Client: The target is a GNAT family N-acetyltransferase from Alphaproteobacteria: MPTLQELRQKVDLELAGGWRVTVAVRENDVVGFVAMKPNEAVLNELFVRPEAIGSGVGQALLAHAKAVMPAGFTLFTRSANARARRFYENAGLIVLRQAAHPRTGEPVTYYRWNAP

The starting nanobody is: QVQLQESGGGLVMTGGSLRLSCAVSGRTFSNLNYAWFRQAPGKEREFVSGMFGITGITYSADSVKDRFTISRDKTKNTVYLQMNSLKPEDTAVYYCAAAEPGGGSDIPDEDNYDYWGQGTQVTVSS

Folding the sequences together gives this model.
Amino acid sequence: MPTLQELRQKVDLELAGGWRVTVAVRENDVVGFVAMKPNEAVLNELFVRPEAIGSGVGQALLAHAKAVMPAGFTLFTRSANARARRFYENAGLIVLRQAAHPRTGEPVTYYRWNAP
Amino acid sequence: QVQLQESGGGLVMTGGSLRLSCAVSGRTFSNLNYAWFRQAPGKEREFVSGMFGITGITYSADSVKDRFTISRDKTKNTVYLQMNSLKPEDTAVYYCAAAEPGGGSDIPDEDNYDYWGQGTQVTVSS
Repeated sequence: MPTLQELRQKVDLELAGGWRVTVAVRENDVVGFVAMKPNEAVLNELFVRPEAIGSGVGQALLAHAKAVMPAGFTLFTRSANARARRFYENAGLIVLRQAAHPRTGEPVTYYRWNAP
Repeated sequence: QVQLQESGGGLVMTGGSLRLSCAVSGRTFSNLNYAWFRQAPGKEREFVSGMFGITGITYSADSVKDRFTISRDKTKNTVYLQMNSLKPEDTAVYYCAAAEPGGGSDIPDEDNYDYWGQGTQVTVSS
């Protein structure tokens, strides 16, 4: 059996002084990314291309975020997004709180990853 | 409040091209994620193409990825959809949408978009 395609993570240039973006590449195609604010200990956004969901790309991007922010970090996702919520909870993040998004009013769930 | 206004729709012959524009006002352009959706008569609204505001990374539906390109002009606060090699099945109302970023980006799912334009009609004739 062929192994999973080797994921290539590419460290991108720091954006706007406070951002860090890491891109996941598979066979020269972008299959996902994680955007972080390390000085604030925040994971701002994590995206995996729909056809790459379930292939380990999201787990690799999250493991990378843990390495970039080894003291821990927070994030939020829409409370209705069951896939994202399961993903983060299975990866050891704990629910910090639920709140309304300050700009949209939509329910969001905040998570925290605590360093081991 | 973010407001989105589409323009550039119209009638075009099969094989032709159109560029749609989405003017964005009411908030800093670069922090939102943008997408184009479309709805043909009698069909559900479907994802066409999207762009992440922070990274500039794009993602398009398989049915259009070789023919349609999403882009932006940050100086004009405008998102574009360049549509080439148009087919009659591309006939639809096209909507610009925007979303606040967050930890789980489900870009094709219209329920993850917070702001919507009024739509612009594209008609592709034989």

Consultant: Every structure and outcome here is a computed prediction, unconfirmed by experiment.

Client: Numbering sequentially along each chain, take binder arginine 27 to serine. This CDR1 residue lies against target Arg103. Would the mutant outcompete the parent?

Consultant: Plausibly not; they look evenly matched. Ser27 has no lasting target contact, so relief from charge repulsion may offset the lost packing.

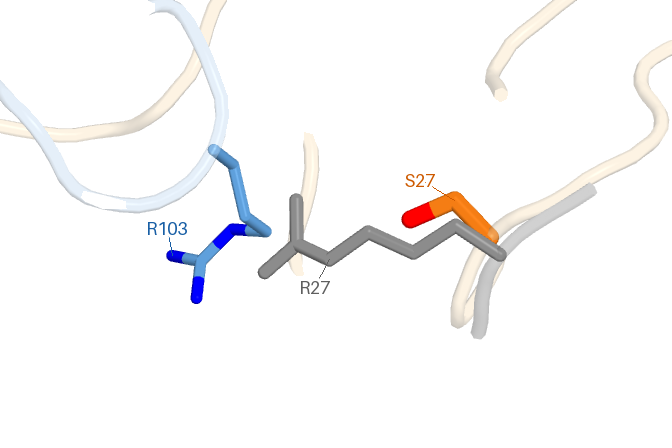
Arginine 27 to serine near target Arg103, with the old side chain gray, the new orange and target residues blue. Dashes in these pictures mark polar contacts in a single prediction; the text counts only contacts that most of the models share.

Client: In CDR3, Glu100 touches target His101 and Thr104 and forms a salt bridge with Arg103. Would glutamate 100 to asparagine be preferred?

Consultant: No, the parent is predicted to bind far better. Asn100 keeps only the contact with target His101, suggesting that the charge pair matters.

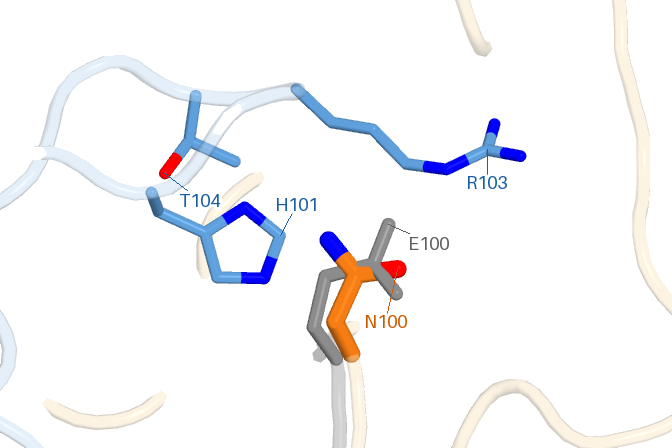
Glutamate 100 to asparagine, with target His101, Arg103 and Thr104.

Client: Pro101 grazes target Asn44, Glu45 and Phe76. Does proline 101 to tyrosine make a poorer binder?

Consultant: Yes, it is predicted to. Tyr101 reaches target Trp19, but proline's rigidity may be worth more to the loop.

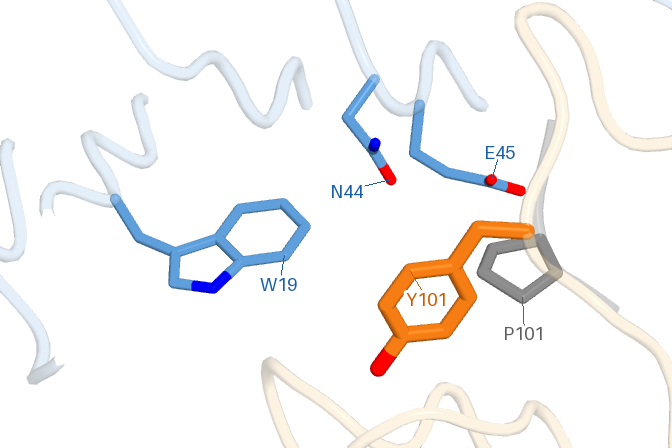
Proline 101 to tyrosine, with target Trp19, Asn44 and Glu45.

Client: Take glycine 102 to glutamate with serine 105 to glycine. Gly102 skims target Asn44, Glu45, Leu46 and Phe76; Ser105 hydrogen-bonds to Glu45 and Leu46 and touches Phe47. How does affinity change?

Consultant: Predicted affinity falls. Glu102 meets target Phe76 and pairs with Arg103, but Gly105 loses serine's contacts. That loss may dominate, though neither substitution is isolated.

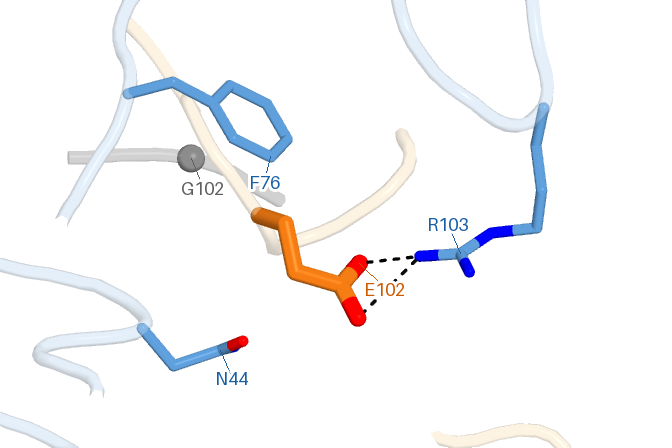
Glycine 102 to glutamate, with target Asn44, Phe76 and Arg103.

Client: Ile57 in CDR2 rests on target Val30 and Phe33, while binder Tyr115 brushes target Arg103 and Thr104. Would isoleucine 57 to valine with tyrosine 115 to arginine outcompete the parent?

Consultant: No, plausibly it would lose heavily. Val57 trades target Val30 for Phe47, and binder Arg115 sits near target Arg103. Altered packing or repulsion could be responsible.

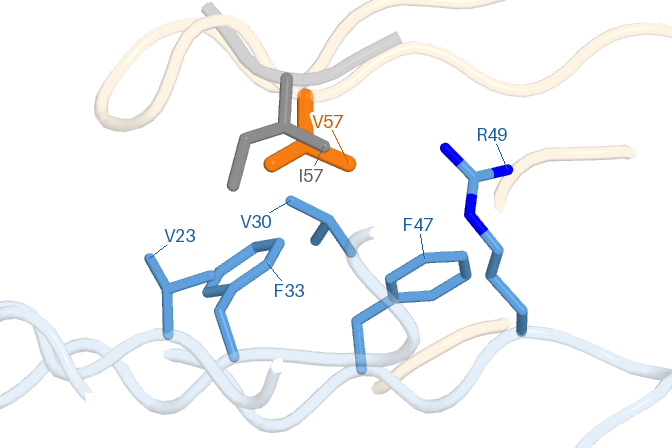
Isoleucine 57 to valine, with target Val30, Phe33 and Phe47.

Client: Back beside target Arg103, would arginine 27 to tryptophan be preferred?

Consultant: No; neither is predicted to bind better. Trp27 finds no stable partner, so this position seems to contribute little.

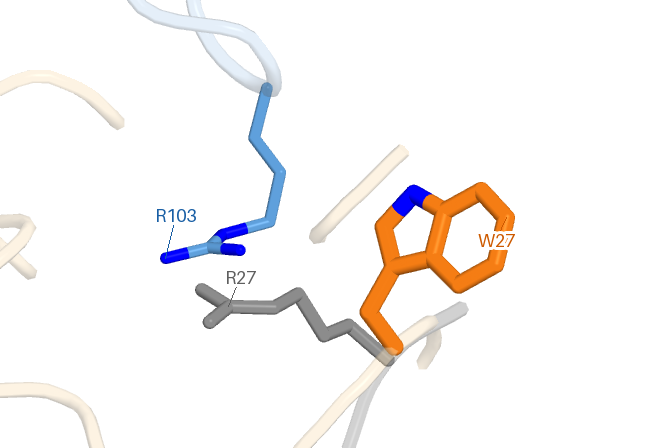
Arginine 27 to tryptophan, with target Arg103.

Client: Asn112 lies against target Arg78, hydrogen-bonding through both backbone and side chain. Does asparagine 112 to glutamate make a poorer binder?

Consultant: No, an equivalent one is predicted. Glu112 gains a salt bridge to target Arg78 and a hydrogen bond to Asn81; the contacts don't explain why this brings no benefit.

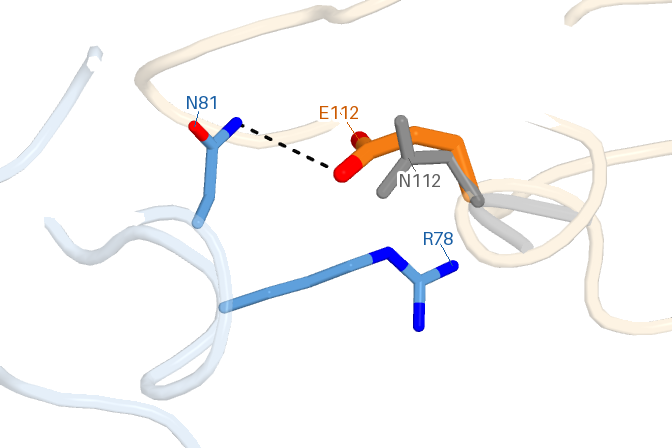
Asparagine 112 to glutamate, with target Arg78 and Asn81.

Client: What about isoleucine 107 to arginine with asparagine 112 to threonine? The old residues touch target Phe47 and Arg78, respectively.

Consultant: Predicted affinity falls. Arg107 loses target Phe47, and Thr112 holds target Arg78 only through its backbone. Lost hydrophobic packing is a likely cause, but either substitution could contribute.

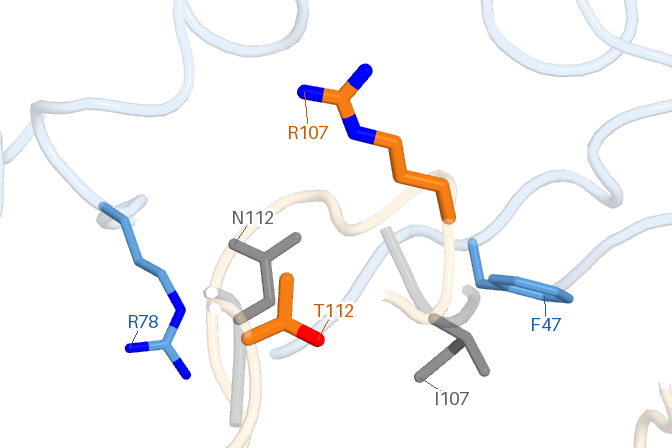
Isoleucine 107 to arginine and asparagine 112 to threonine, with target Phe47 and Arg78.

Client: Phe52 sits against target Phe33, Glu45 and Phe47, and binder Ser105 bonds to target Glu45 and Leu46. Would phenylalanine 52 to tryptophan with serine 105 to aspartate outcompete the parent?

Consultant: No, plausibly it would lose. Trp52 keeps both aromatic partners. Asp105 pairs with target Arg78, but sheds serine's bonds and brings negative charge near Glu45, which may be the cost.

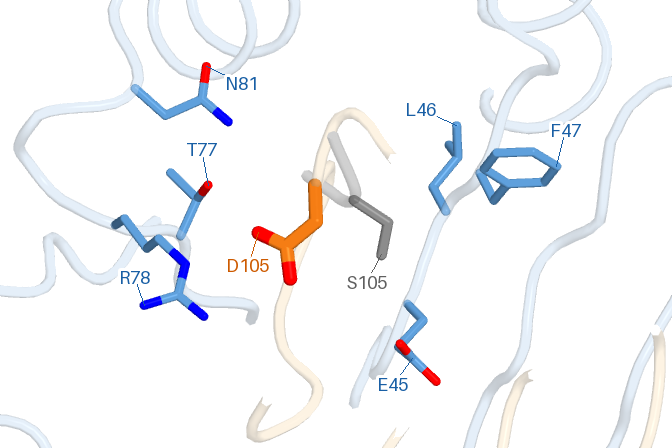
Serine 105 to aspartate, with target Glu45, Leu46, Phe47 and Arg78.

Client: Would phenylalanine 52 to tyrosine with tyrosine 115 to isoleucine be preferred? Phe52 occupies that same aromatic patch, and Tyr115 just reaches target Arg103 and Thr104.

Consultant: No, the parent is expected to bind far better. The mutant cannot be placed reliably on the target, so there are no contacts to explain why.

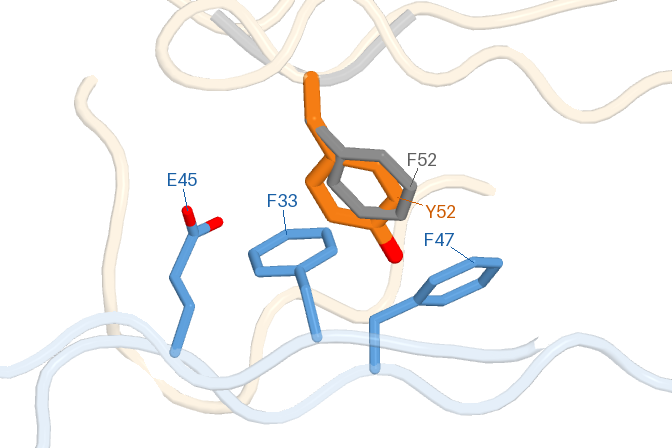
Phenylalanine 52 to tyrosine, with target Phe33, Glu45 and Phe47.

Client: Does arginine 27 to lysine with proline 101 to aspartate make a poorer binder? Arg27 meets target Arg103, and the proline skims target Asn44, Glu45 and Phe76.

Consultant: Yes, a far poorer one is predicted. Lys27 makes no lasting contact. Asp101 bonds to target Asn44 and Arg103, yet the loop's hydrogen bonds to target Tyr88 and Leu46 disappear, again hinting that proline shapes CDR3.

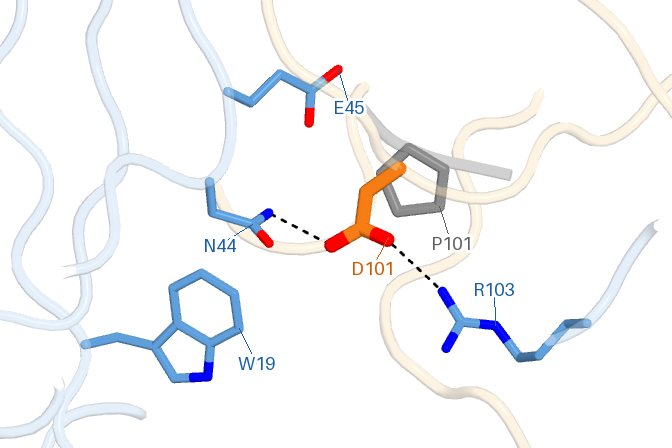
Proline 101 to aspartate, with target Asn44, Glu45 and Arg103.

Client: Gly103 bonds through its backbone to target Phe76 and Tyr88; binder Asp114 pairs with target Arg78 and touches Thr104. What follows from glycine 103 to alanine with aspartate 114 to serine?

Consultant: Predicted affinity rises, and this mutant becomes the parent. Ala103 keeps both bonds and nestles against target Leu75 and Tyr88. Ser114 retains target Thr104, while binder Asp109 takes over the salt bridge. The added methyl may fill a small hydrophobic space, though the substitutions' effects cannot be separated.

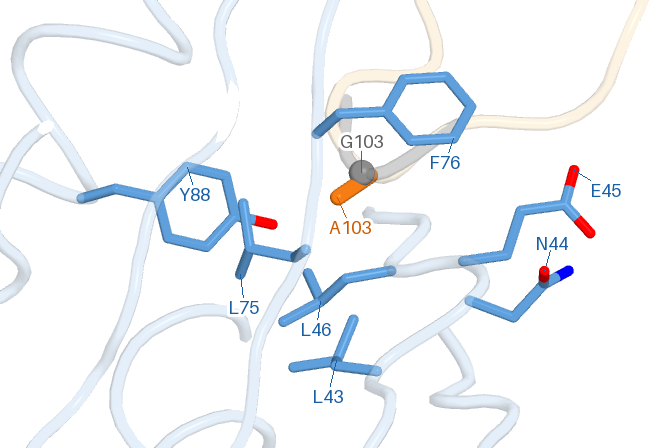
Glycine 103 to alanine, with target Leu75, Phe76 and Tyr88.

Client: Binder Ser114 and Tyr115 now both touch target Thr104. Would serine 114 to arginine with tyrosine 115 to glycine outcompete this parent?

Consultant: Plausibly not; they look evenly matched. Arg114 keeps the contact and Gly115 loses it, suggesting a tolerant edge of the interface.

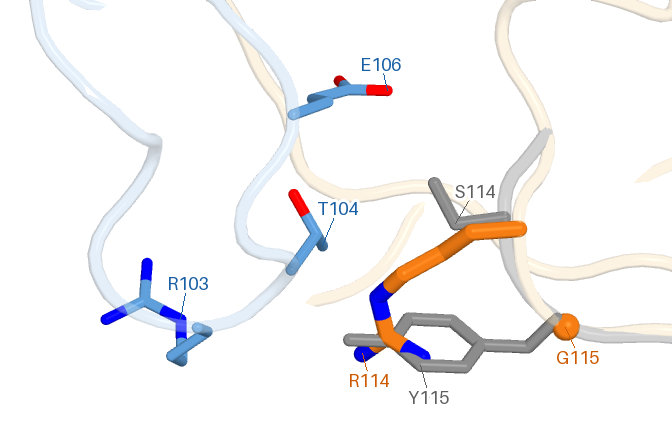
Serine 114 to arginine and tyrosine 115 to glycine, with target Arg103, Thr104 and Glu106.

Client: Thr55 in CDR2 rests on target Val21 and Phe33. Would threonine 55 to tryptophan be preferred?

Consultant: No, the parent is predicted to bind better. Trp55 keeps target Val21 and reaches Val11 but leaves Phe33, perhaps being too bulky for threonine's place.

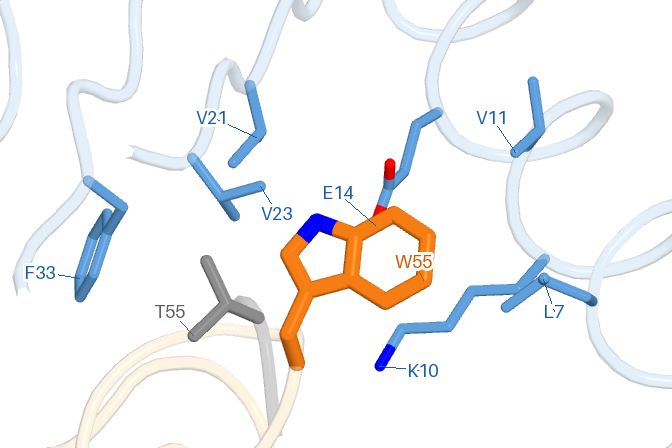
Threonine 55 to tryptophan, with target Val11, Val21 and Phe33.

Client: In this parent, Ser105 only brushes target Glu45, Leu46 and Phe47, and binder Asn112 grazes target Arg78. Does serine 105 to tryptophan with asparagine 112 to tyrosine make a poorer binder?

Consultant: No, an equivalent one is expected. Trp105 lies against target Leu46, Phe47, Val48, Ile53 and Phe87, while binder Tyr112 hardly engages. Binder Gly104 loses its bond to target Asn81, possibly cancelling the gain in packing.

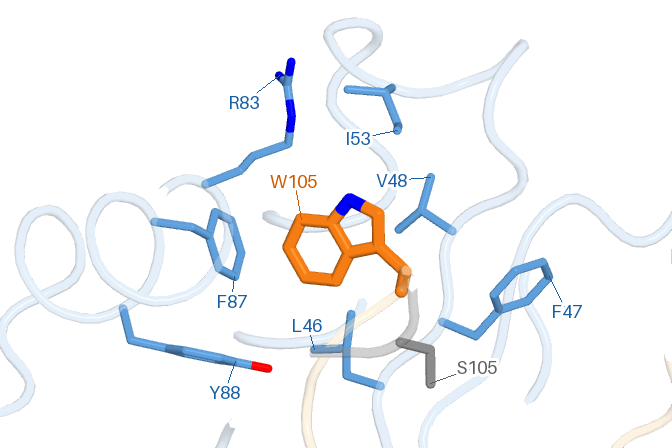
Serine 105 to tryptophan, with target Leu46, Phe47, Val48, Ile53 and Phe87.

Client: Gly102 still skims target Asn44, Glu45, Leu46 and Phe76. What does glycine 102 to asparagine do?

Consultant: Predicted affinity rises, and the substitution is kept. Asn102 settles against target Phe76, while binder Ser105 regains its backbone bond to target Leu46 and its packing with Phe47. Replacing a flexible glycine may steady the loop.

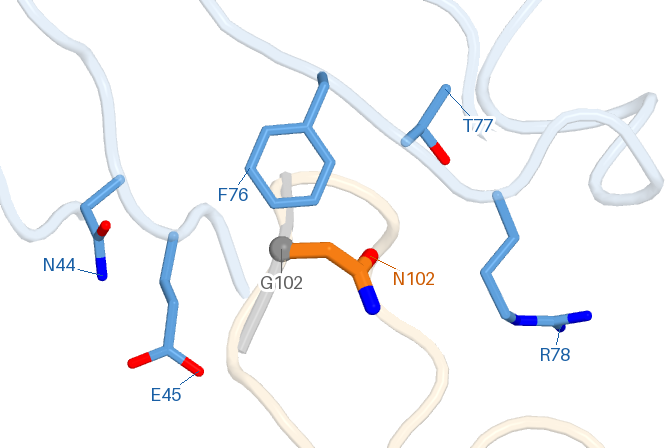
Glycine 102 to asparagine, with target Asn44, Glu45 and Phe76.

Client: Which design is best overall?

Consultant: The one combining glycine 102 to asparagine, glycine 103 to alanine and aspartate 114 to serine. It has a confidently modelled interface and is predicted to bind far better than the start: QVQLQESGGGLVMTGGSLRLSCAVSGRTFSNLNYAWFRQAPGKEREFVSGMFGITGITYSADSVKDRFTISRDKTKNTVYLQMNSLKPEDTAVYYCAAAEPNAGSDIPDEDNYSYWGQGTQVTVSS

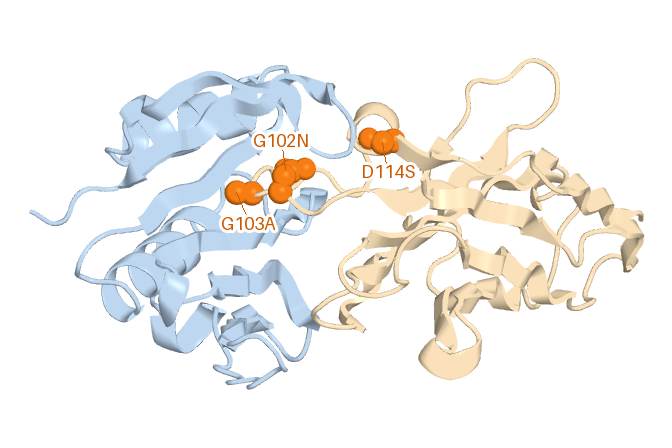
The final complex, with the target pale blue, the binder pale orange and the substituted side chains as orange spheres.

Client: What does this target want from a binder?

Consultant: The predictions favor a largely hydrophobic CDR2, with Phe52, Ile54, a compact Thr55, Ile57 and Tyr59 covering target Trp19, Val21, Val30, Phe33 and Phe47. In CDR3 they favor an acid at 100 for target Arg103, proline at 101, a neutral asparagine at 102 against target Phe76, and probably a small alanine at 103 and a hydrophobic residue at 107. The loop's backbone should stay bonded to target Leu46, Phe76, Asn81 and Tyr88. Binder positions 27, 112 and 114 look more permissive.

They disfavor removing the charge at 100, replacing Pro101 or putting tryptophan at 55. Paired substitutions also cast doubt on changing Phe52 and on adding like charges beside target Glu45 or Arg103. A new salt bridge is no guarantee of better predicted binding, especially when existing loop contacts are lost.